Designing a Minibinder Against Lysozyme

The target was a lysozyme, or one domain of it, from a family of enzymes that cut bacterial cell walls. Its binding site was a largely helical, nonpolar patch bordered by charged side chains and loops. The binder was a helical protein of 93 residues.

Target sequence: MADAGMDVLRLAGEVLRDTDDAAAAAHRFEALASWVFNLGATNLSSSTMLKRIKEKRWEDAAREMLRWDKATVDGVKKTLPGLTKRRQSEAHYFLTGEVVIF

Starting binder sequence: SKKEQILRLLLRVFFKLMRFVRIDQSEEFRNALAEIFKFILDAFDGKFDEDEADDFEKFLKKLAEEFGLSEEEKEEFEEVSKEVKELVKEAEQ

Co-folded model of the target and the binder:
């Protein structure tokens, strides 16, 4: 988690700090760190999700988070329900600071 | 670097407290995470000096007592506080 947190700070730390809502900054950071821990910083750095974050389009960023619910199984890229549920919880926490297990 | 080492120590505390929020979603735990994140941002911006390290230590002592942390968790927070203060001193030399 510390490595994921460092990556989020490097990629998005300035925009997360540029807010007058400290609680929102913290739960956005936490959700992003969880996402990066699972999916990696390279995926964040090249993502539409990061673009929306830098524009402070938080709902659009959360929508982009949801799209990252696929894995390669036997050479085929497919949506996995467990990943979908994790992305849903992360997106909800990113927006609201509430923990919901989907 | 000293900055990176300080950030990693602050992040270790942040993610340890995050586990408590996932168990108990009290406003007090969420406020504590927000305060720790302010320290993290100051360290990221290069604004984490000896005064802020002292404030961080005081804040961790307050959390350890208010949240009823185990003796092991209290010792971990004391160790982090000491390491942070040492790194800040070294960075200012």
């Amino acid at each position: 988690m510390a490595d994921a947190g460092m990556d989020v700070l490097r990629l998005a730390g300035e925009v997360l700090r540029d807010t007058d809502d400290a609680a929102a900054a913290a739960h956005r950071f936490e959700a992003l760190a969880s996402w990066v821990f699972n999916l990696g910083a390279t995926n964040l750095s090249s993502s539409t999700m990061l673009k929306r974050i830098k524009e402070k389009r938080w709902e659009d960023a959360a929508r982009e988070m949801l799209r990252w619910d696929k894995a390669t199984v036997d050479g085929v890229k497919k949506t996995l329900p467990g990943l979908t549920k994790r992305r849903q919880s992360e997106a909800h926490y990113f927006l609201t600071g509430e923990v919901v297990i989907f | 670097s000293k900055k990176e080492q300080i950030l990693r120590l602050l992040l270790r505390v942040f993610f340890k407290l995050m586990r408590f929020v996932r168990i108990d979603q009290s406003e007090e735990f969420r406020n504590a995470l927000a305060e720790i994140f302010k320290f993290i941002l100051d360290a990221f911006d290069g604004k984490f000096d000896e005064d802020e390290a002292d404030d961080f230590e005081k804040f961790l002592k307050k959390l350890a007592e208010e949240f009823g942390l185990s003796e092991e968790e209290k010792e971990e927070f004391e160790e982090v506080s000491k390491e942070v203060k040492e790194l800040v001193k070294e960075a200012e030399q």

At the outset, the binder's first two helices lay against the target's Met6, Leu9 and Phe29, while salt bridges reached the target's Asp3, Arg17 and Glu30. A script chose the swaps, all in the binder, and applied each set to the best design so far. All structures and outcomes here came from computer prediction and scoring of the interface, not from measurement.

1. Swapping Phe37 to Val and Leu41 to Arg made the design rank far lower than the start. No reliable binding arrangement was predicted. In the second helix, Phe37 had covered the target's Ala25, Ala26 and Phe29, and Leu41 had rested on the target's Arg17. Valine may have left a gap, and arginine may have met repulsion.

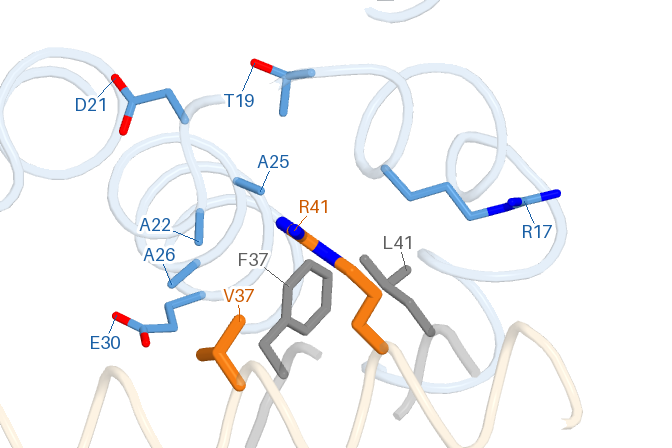
Phe37 to Val and Leu41 to Arg, with target Arg17, Ala25 and Ala26; old side chains are gray, new ones orange and target residues blue. Here and below, any dashes link polar atoms that lie close in one sampled model; the text follows the consensus of the predictions, so the two can differ.

2. With Arg22 to His and Phe44 to His, the rank was essentially unchanged, and the starting design stayed. His22 replaced a salt bridge to the target's Glu30 with a hydrogen bond and added contact with the target's Val99. His44 kept the target's Leu9 but lost Gly13. Both histidines may have preserved enough of the old contacts.

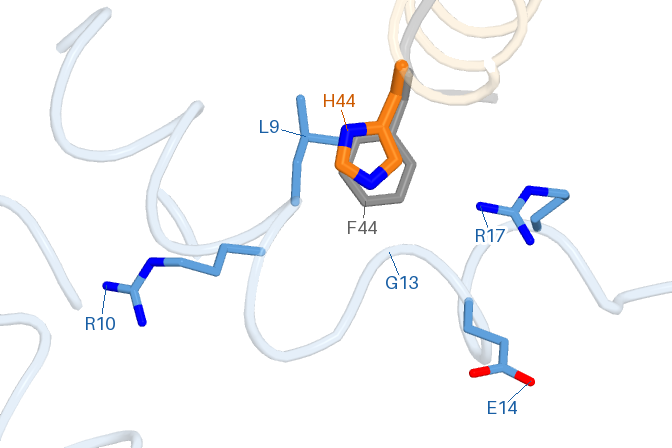
Phe44 to His, with target Leu9, Arg10 and Gly13.

3. Glu4 to Leu with Gln25 to Met was inferior by the score. Leu4 only grazed the target's Met6, against which glutamate had packed. In the loop after the first helix, Met25 still touched the target's Val99 but lacked the amide that had hydrogen-bonded to its backbone. Either loss could have mattered.

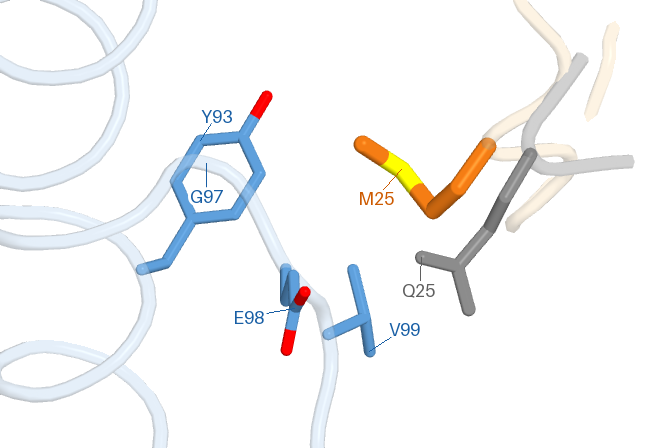
Gln25 to Met, with target Tyr93, Glu98 and Val99.

4. Predicted binding was far weaker after Leu11 to Met and Phe37 to Trp. Met11, in the first helix, kept leucine's contacts with the target's Ala2, Gly5, Met6 and Phe29 and added Leu9. Trp37 reached the target's Leu9, Leu16 and Ala22 but left Ala26, and the binder's Gln25 lost its hydrogen bond. The extra bulk may have shifted the fit despite adding contacts.

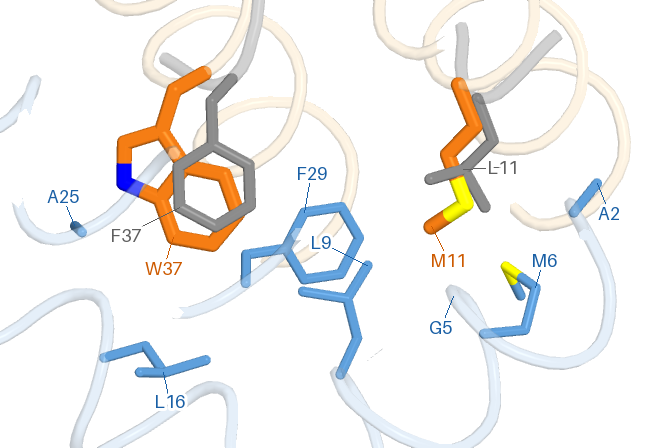
Phe37 to Trp and Leu11 to Met, with target Met6, Leu9, Leu16 and Phe29.

5. Leu7 to Val with Met18 to Ala ranked higher and became the best design so far. Both smaller side chains kept their target partners, Met6 and Glu30 respectively. The binder's Glu4 gained a salt bridge to the target's Arg10, and Phe37 reached the target's Leu9, although the binder's Arg8 also drew near the like-charged Arg10. Trimming the first helix perhaps let it settle better. Both swaps were carried forward.

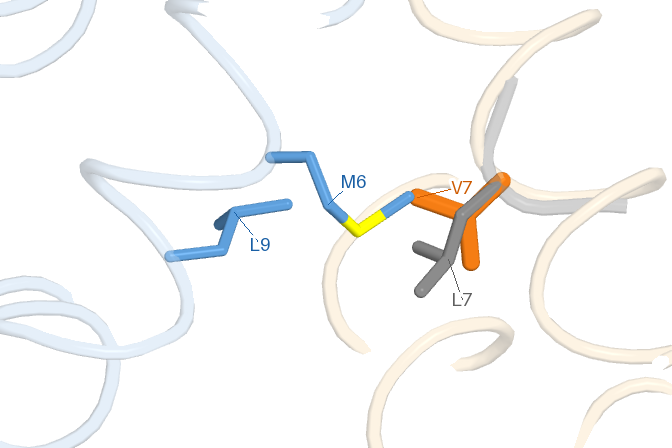
Leu7 to Val, with target Met6 and Leu9.

6. Leu11 to Ser and Gln25 to Leu weakened predicted binding relative to design 5. The small, polar serine retained the target's Ala2 but gave up Gly5, Met6 and Phe29. Leu25 touched the target's Val99 without bonding to its backbone. Nonpolar coverage and a hydrogen bond vanished together, so their costs could not be separated.

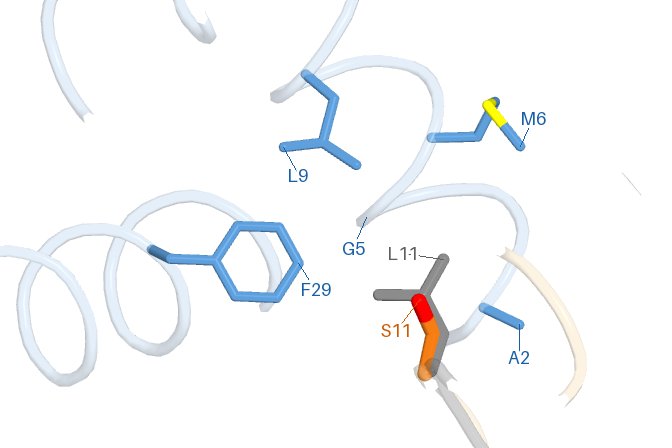
Leu11 to Ser, with target Ala2, Gly5, Met6 and Phe29.

7. Arg22 to His, now paired with Val88 to Ala, left the rank about level and was not kept. His22 again hydrogen-bonded to the target's Glu30 and touched Val99, apparently a fair exchange for the salt bridge. Position 88, in the fourth helix, had no lasting contact with the target in either form.

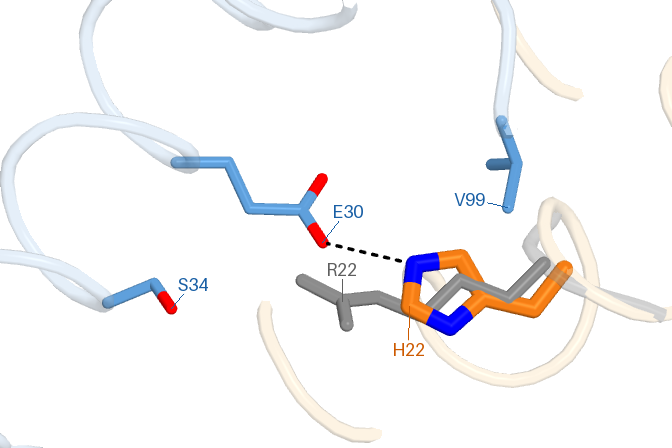
Arg22 to His, with target Glu30, Ser34 and Val99.

8. The design carrying Ala18 to Pro and Phe44 to Met ranked lower. Pro18 scarcely reached the target's Glu30, and Met44 kept only Leu9 of the target residues Met6, Leu9 and Arg10 that the ring had covered. Salt bridges from the binder's Glu4 and Arg22 disappeared too. Proline lacks the backbone hydrogen that a helix needs, so distortion may have contributed.

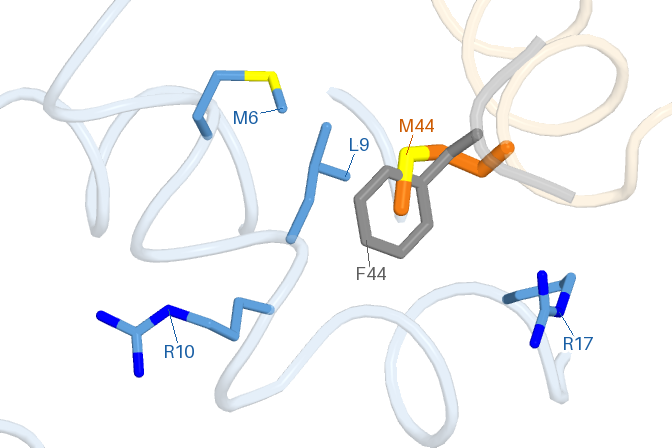
Phe44 to Met, with target Met6, Leu9 and Arg10.

9. Arg8 to Lys and Phe14 to Leu made little difference to predicted binding, and design 5 remained in place. Lys8 preserved the salt bridge to the target's Asp3 and no longer sat close to Arg10. Leu14 held the target's Phe29 but lost Glu30, and the binder's Arg22 lost its salt bridge. Relief from repulsion may have offset these losses.

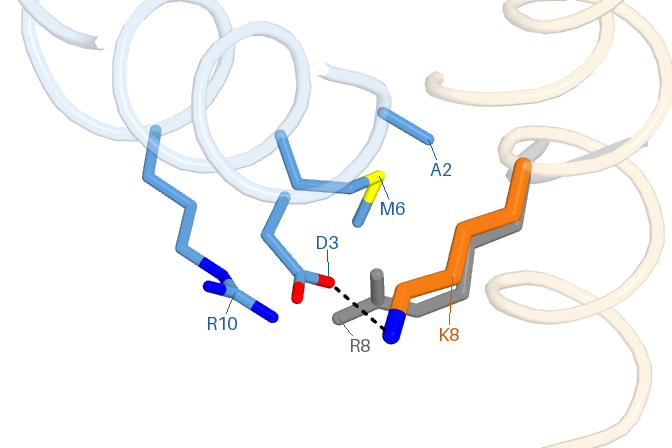
Arg8 to Lys, with target Ala2, Asp3, Met6 and Arg10.

10. Leu11 to Gln combined with Ile40 to Phe was far inferior by the score. Gln11 hydrogen-bonded to the backbone of the target's Ala2 but abandoned Gly5, Met6 and Phe29. Phe40, in the second helix, kept the target's Leu9 and added Phe29. The new contacts probably could not replace leucine's coverage, though the larger ring may itself have caused crowding.

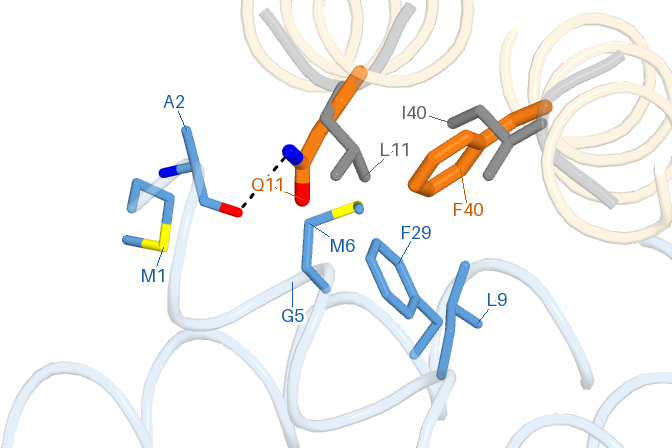
Leu11 to Gln and Ile40 to Phe, with target Ala2, Met6, Leu9 and Phe29.

11. The rank fell sharply with Leu11 to Tyr and Phe37 to Leu. Tyr11 hydrogen-bonded to the backbone of the target's Met1 but left Met6, while Leu37 lost the target's Leu9. The binder's Glu4 lost its salt bridge, and its Asp42 gained one to the target's Arg17. Enlarging one central side chain while shrinking another may have unsettled the fit.

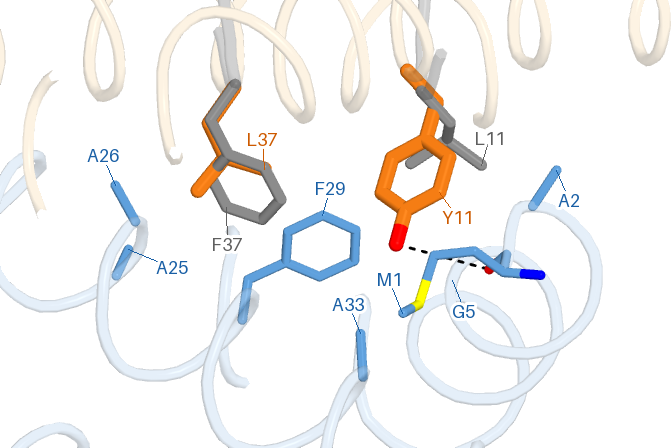
Leu11 to Tyr and Phe37 to Leu, with target Met1, Ala25, Ala26 and Phe29.

12. Pairing Leu11 to Tyr with Phe37 to Arg also gave much weaker predicted binding. The prediction found no trustworthy placement, so new contacts could not be assigned. Both original side chains had met the target's Phe29, and a charged arginine was presumably ill suited to that nonpolar surface.

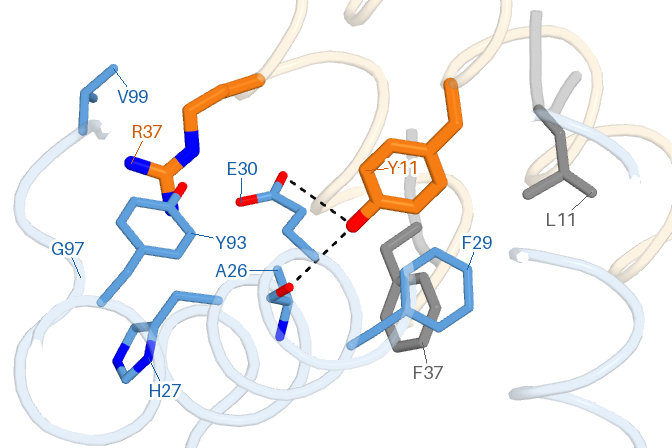
Leu11 to Tyr and Phe37 to Arg, with target Ala26, Phe29 and Glu30.

13. Arg22 to His with Asp45 to Ala was superior by the score and became the best design so far. His22 hydrogen-bonded to the target's Glu30 and packed against both it and Val99. Ala45 gave up a salt bridge to the target's Arg17, while the binder's Leu41 gained contact with the target's Gly13. Since earlier His22 designs had ranked level, Ala45 may have supplied the gain, perhaps by stabilizing the second helix, but it was never tested alone. Both swaps were kept.

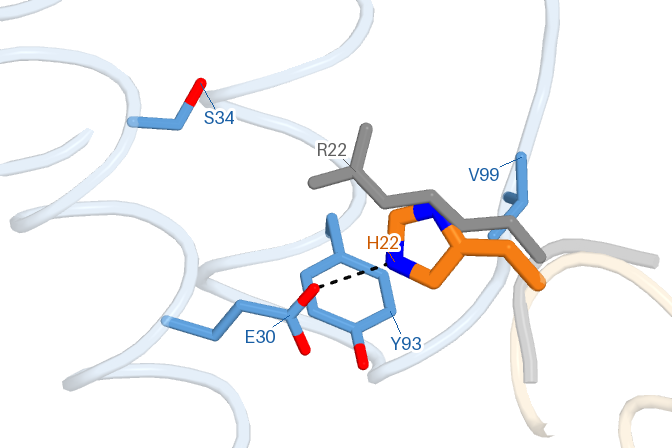
Arg22 to His, with target Glu30, Tyr93 and Val99.

14. Arg8 to Tyr and Glu71 to Lys ranked about even with design 13 and were not adopted. Tyr8 exchanged the salt bridge to the target's Asp3 for a hydrogen bond, packed against Ala2, Asp3 and Met6, and removed the like charge near Arg10. These effects may have balanced. Position 71, in the fourth helix, made no stable target contact.

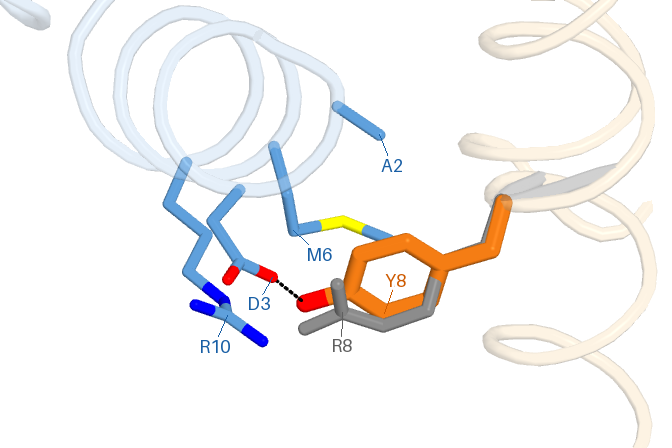
Arg8 to Tyr, with target Ala2, Asp3, Met6 and Arg10.

15. Predicted binding weakened with Phe15 to Met and Ile40 to Thr. Met15 kept the target's Met1 and Phe29 but lost Ala33, and the smaller, more polar Thr40 hardly met the target's Leu9. The binder's His22 also lost its hydrogen bond. Thinner nonpolar coverage from both helices was a plausible cause.

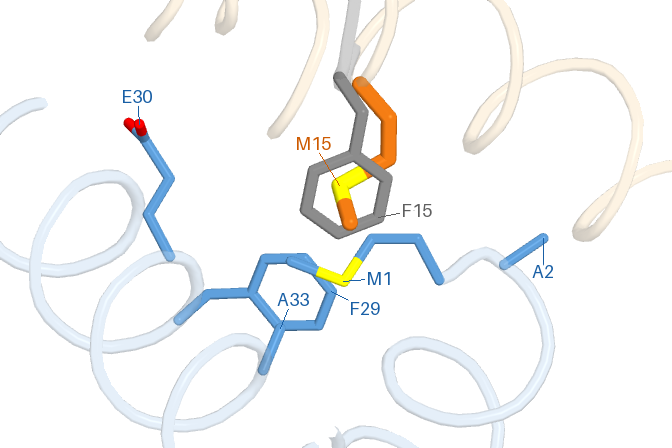
Phe15 to Met, with target Met1, Phe29 and Ala33.

16. Glu4 to Asp together with Phe14 to Val ranked far lower. The shorter Asp4 still touched the target's Met6 but no longer formed a salt bridge to Arg10. Val14 lost the target's Ala26 and Phe29 and only brushed Glu30. Unlike the leucine of design 9, valine seemed too short to reach Phe29, although either swap could have contributed.

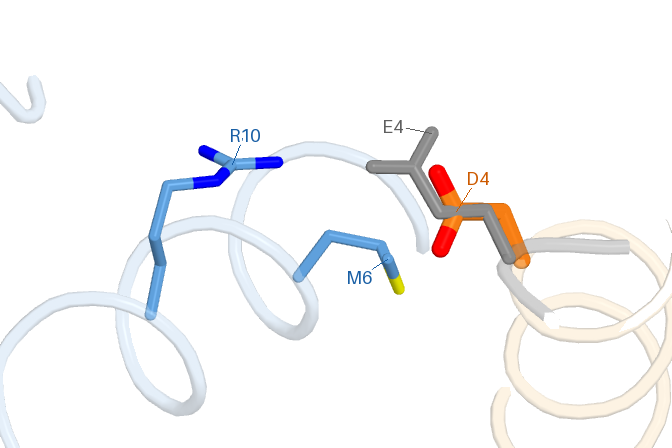
Glu4 to Asp, with target Met6 and Arg10.

17. Ala18 to Gly and Gln25 to Arg left predicted binding much the same, so neither was kept. Position 18 remained only marginally in touch with the target's Glu30. Arg25 traded contact with the target's Val99 for packing and a hydrogen bond at Tyr93, perhaps compensating for a hydrogen bond that the binder's His22 lost.

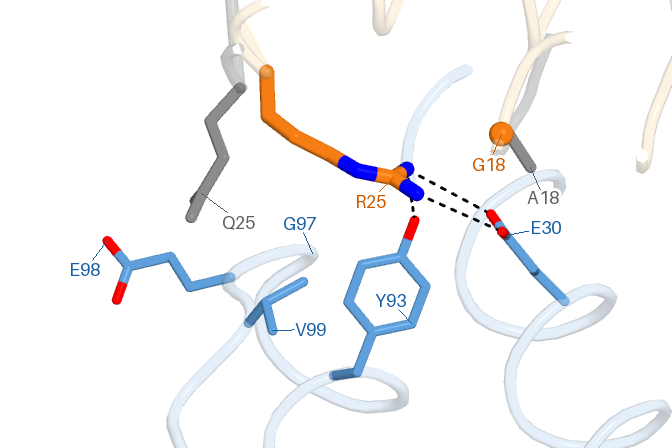
Gln25 to Arg and Ala18 to Gly, with target Glu30, Tyr93 and Val99.

18. With Phe14 to Asp and Lys38 to Phe, the design was far inferior by the score. Asp14 surrendered the ring's packing against the target's Ala26, Phe29 and Glu30 and put a negative charge beside that glutamate. Phe38, in the second helix, made fuller contact with the target's Ala22 than lysine had. Lost packing and repulsion probably outweighed that addition.

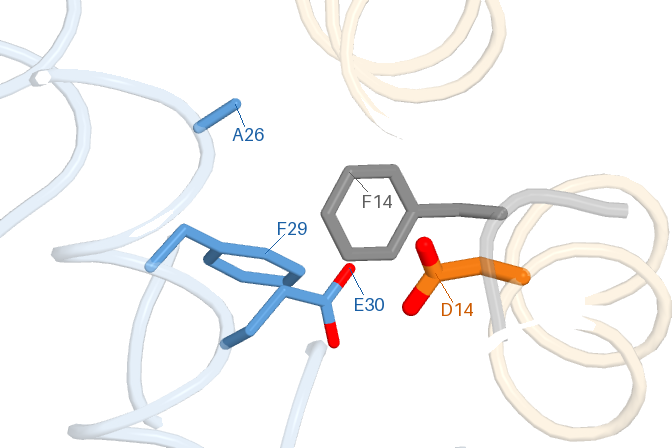
Phe14 to Asp, with target Ala26, Phe29 and Glu30.

19. Val13 to Ala with Arg30 to Lys did not appreciably move the rank, and neither was retained. Neither residue at position 13 touched the target consistently. Lys30 formed a salt bridge to the target's Glu98, which arginine had only skimmed. Such peripheral bridges compete with water, which may explain the lack of benefit.

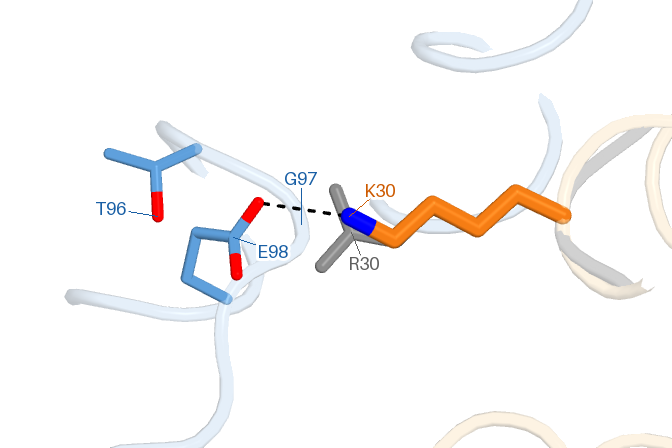
Arg30 to Lys, with target Thr96, Gly97 and Glu98.

Design 13 was the best overall, carrying Leu7 to Val, Met18 to Ala, Arg22 to His and Asp45 to Ala. It ranked far higher than the start, and its interface was predicted with confidence.

Final binder sequence: SKKEQIVRLLLRVFFKLARFVHIDQSEEFRNALAEIFKFILDAFAGKFDEDEADDFEKFLKKLAEEFGLSEEEKEEFEEVSKEVKELVKEAEQ

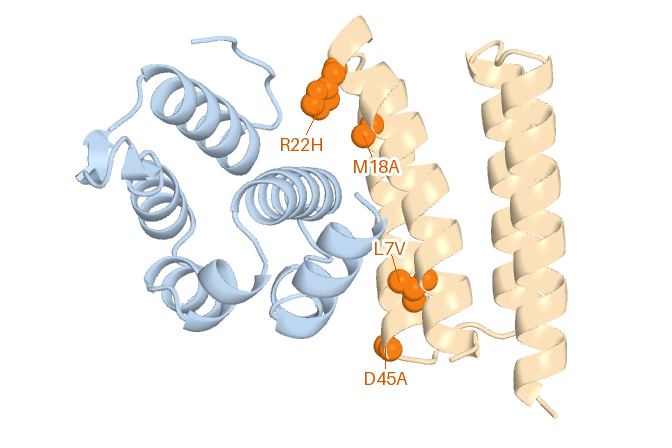
The whole final complex, with the target pale blue, the binder pale orange and side chains that differ from the start as orange spheres.

Because swaps came in pairs, the preferences of individual positions remained inferences. The predictions favored a nonpolar core in which the binder's Leu11, Phe14, Phe15 and Phe37 surrounded the target's Phe29, with Ile40 and Phe44 covering the target's Leu9. Every design that replaced Leu11 or Phe37 ranked lower, whether the replacement was larger, smaller or polar. Position 14 appeared to need a sizeable nonpolar side chain, either phenylalanine or leucine.

Around that core, the predictions favored compact residues at binder positions 7, 18 and 45, a glutamate at 4 able to reach the target's Arg10, and histidine or arginine at 22 facing the target's Glu30. Position 8 accepted arginine, lysine or tyrosine, each able to engage the target's Asp3, and position 25 fared best with a long hydrogen-bonding side chain. The predictions argued against charged or polar residues on the target's Phe29, an acid beside its Glu30, proline within the first helix, and added bulk or hydrogen bonds that came at the expense of the core's fit.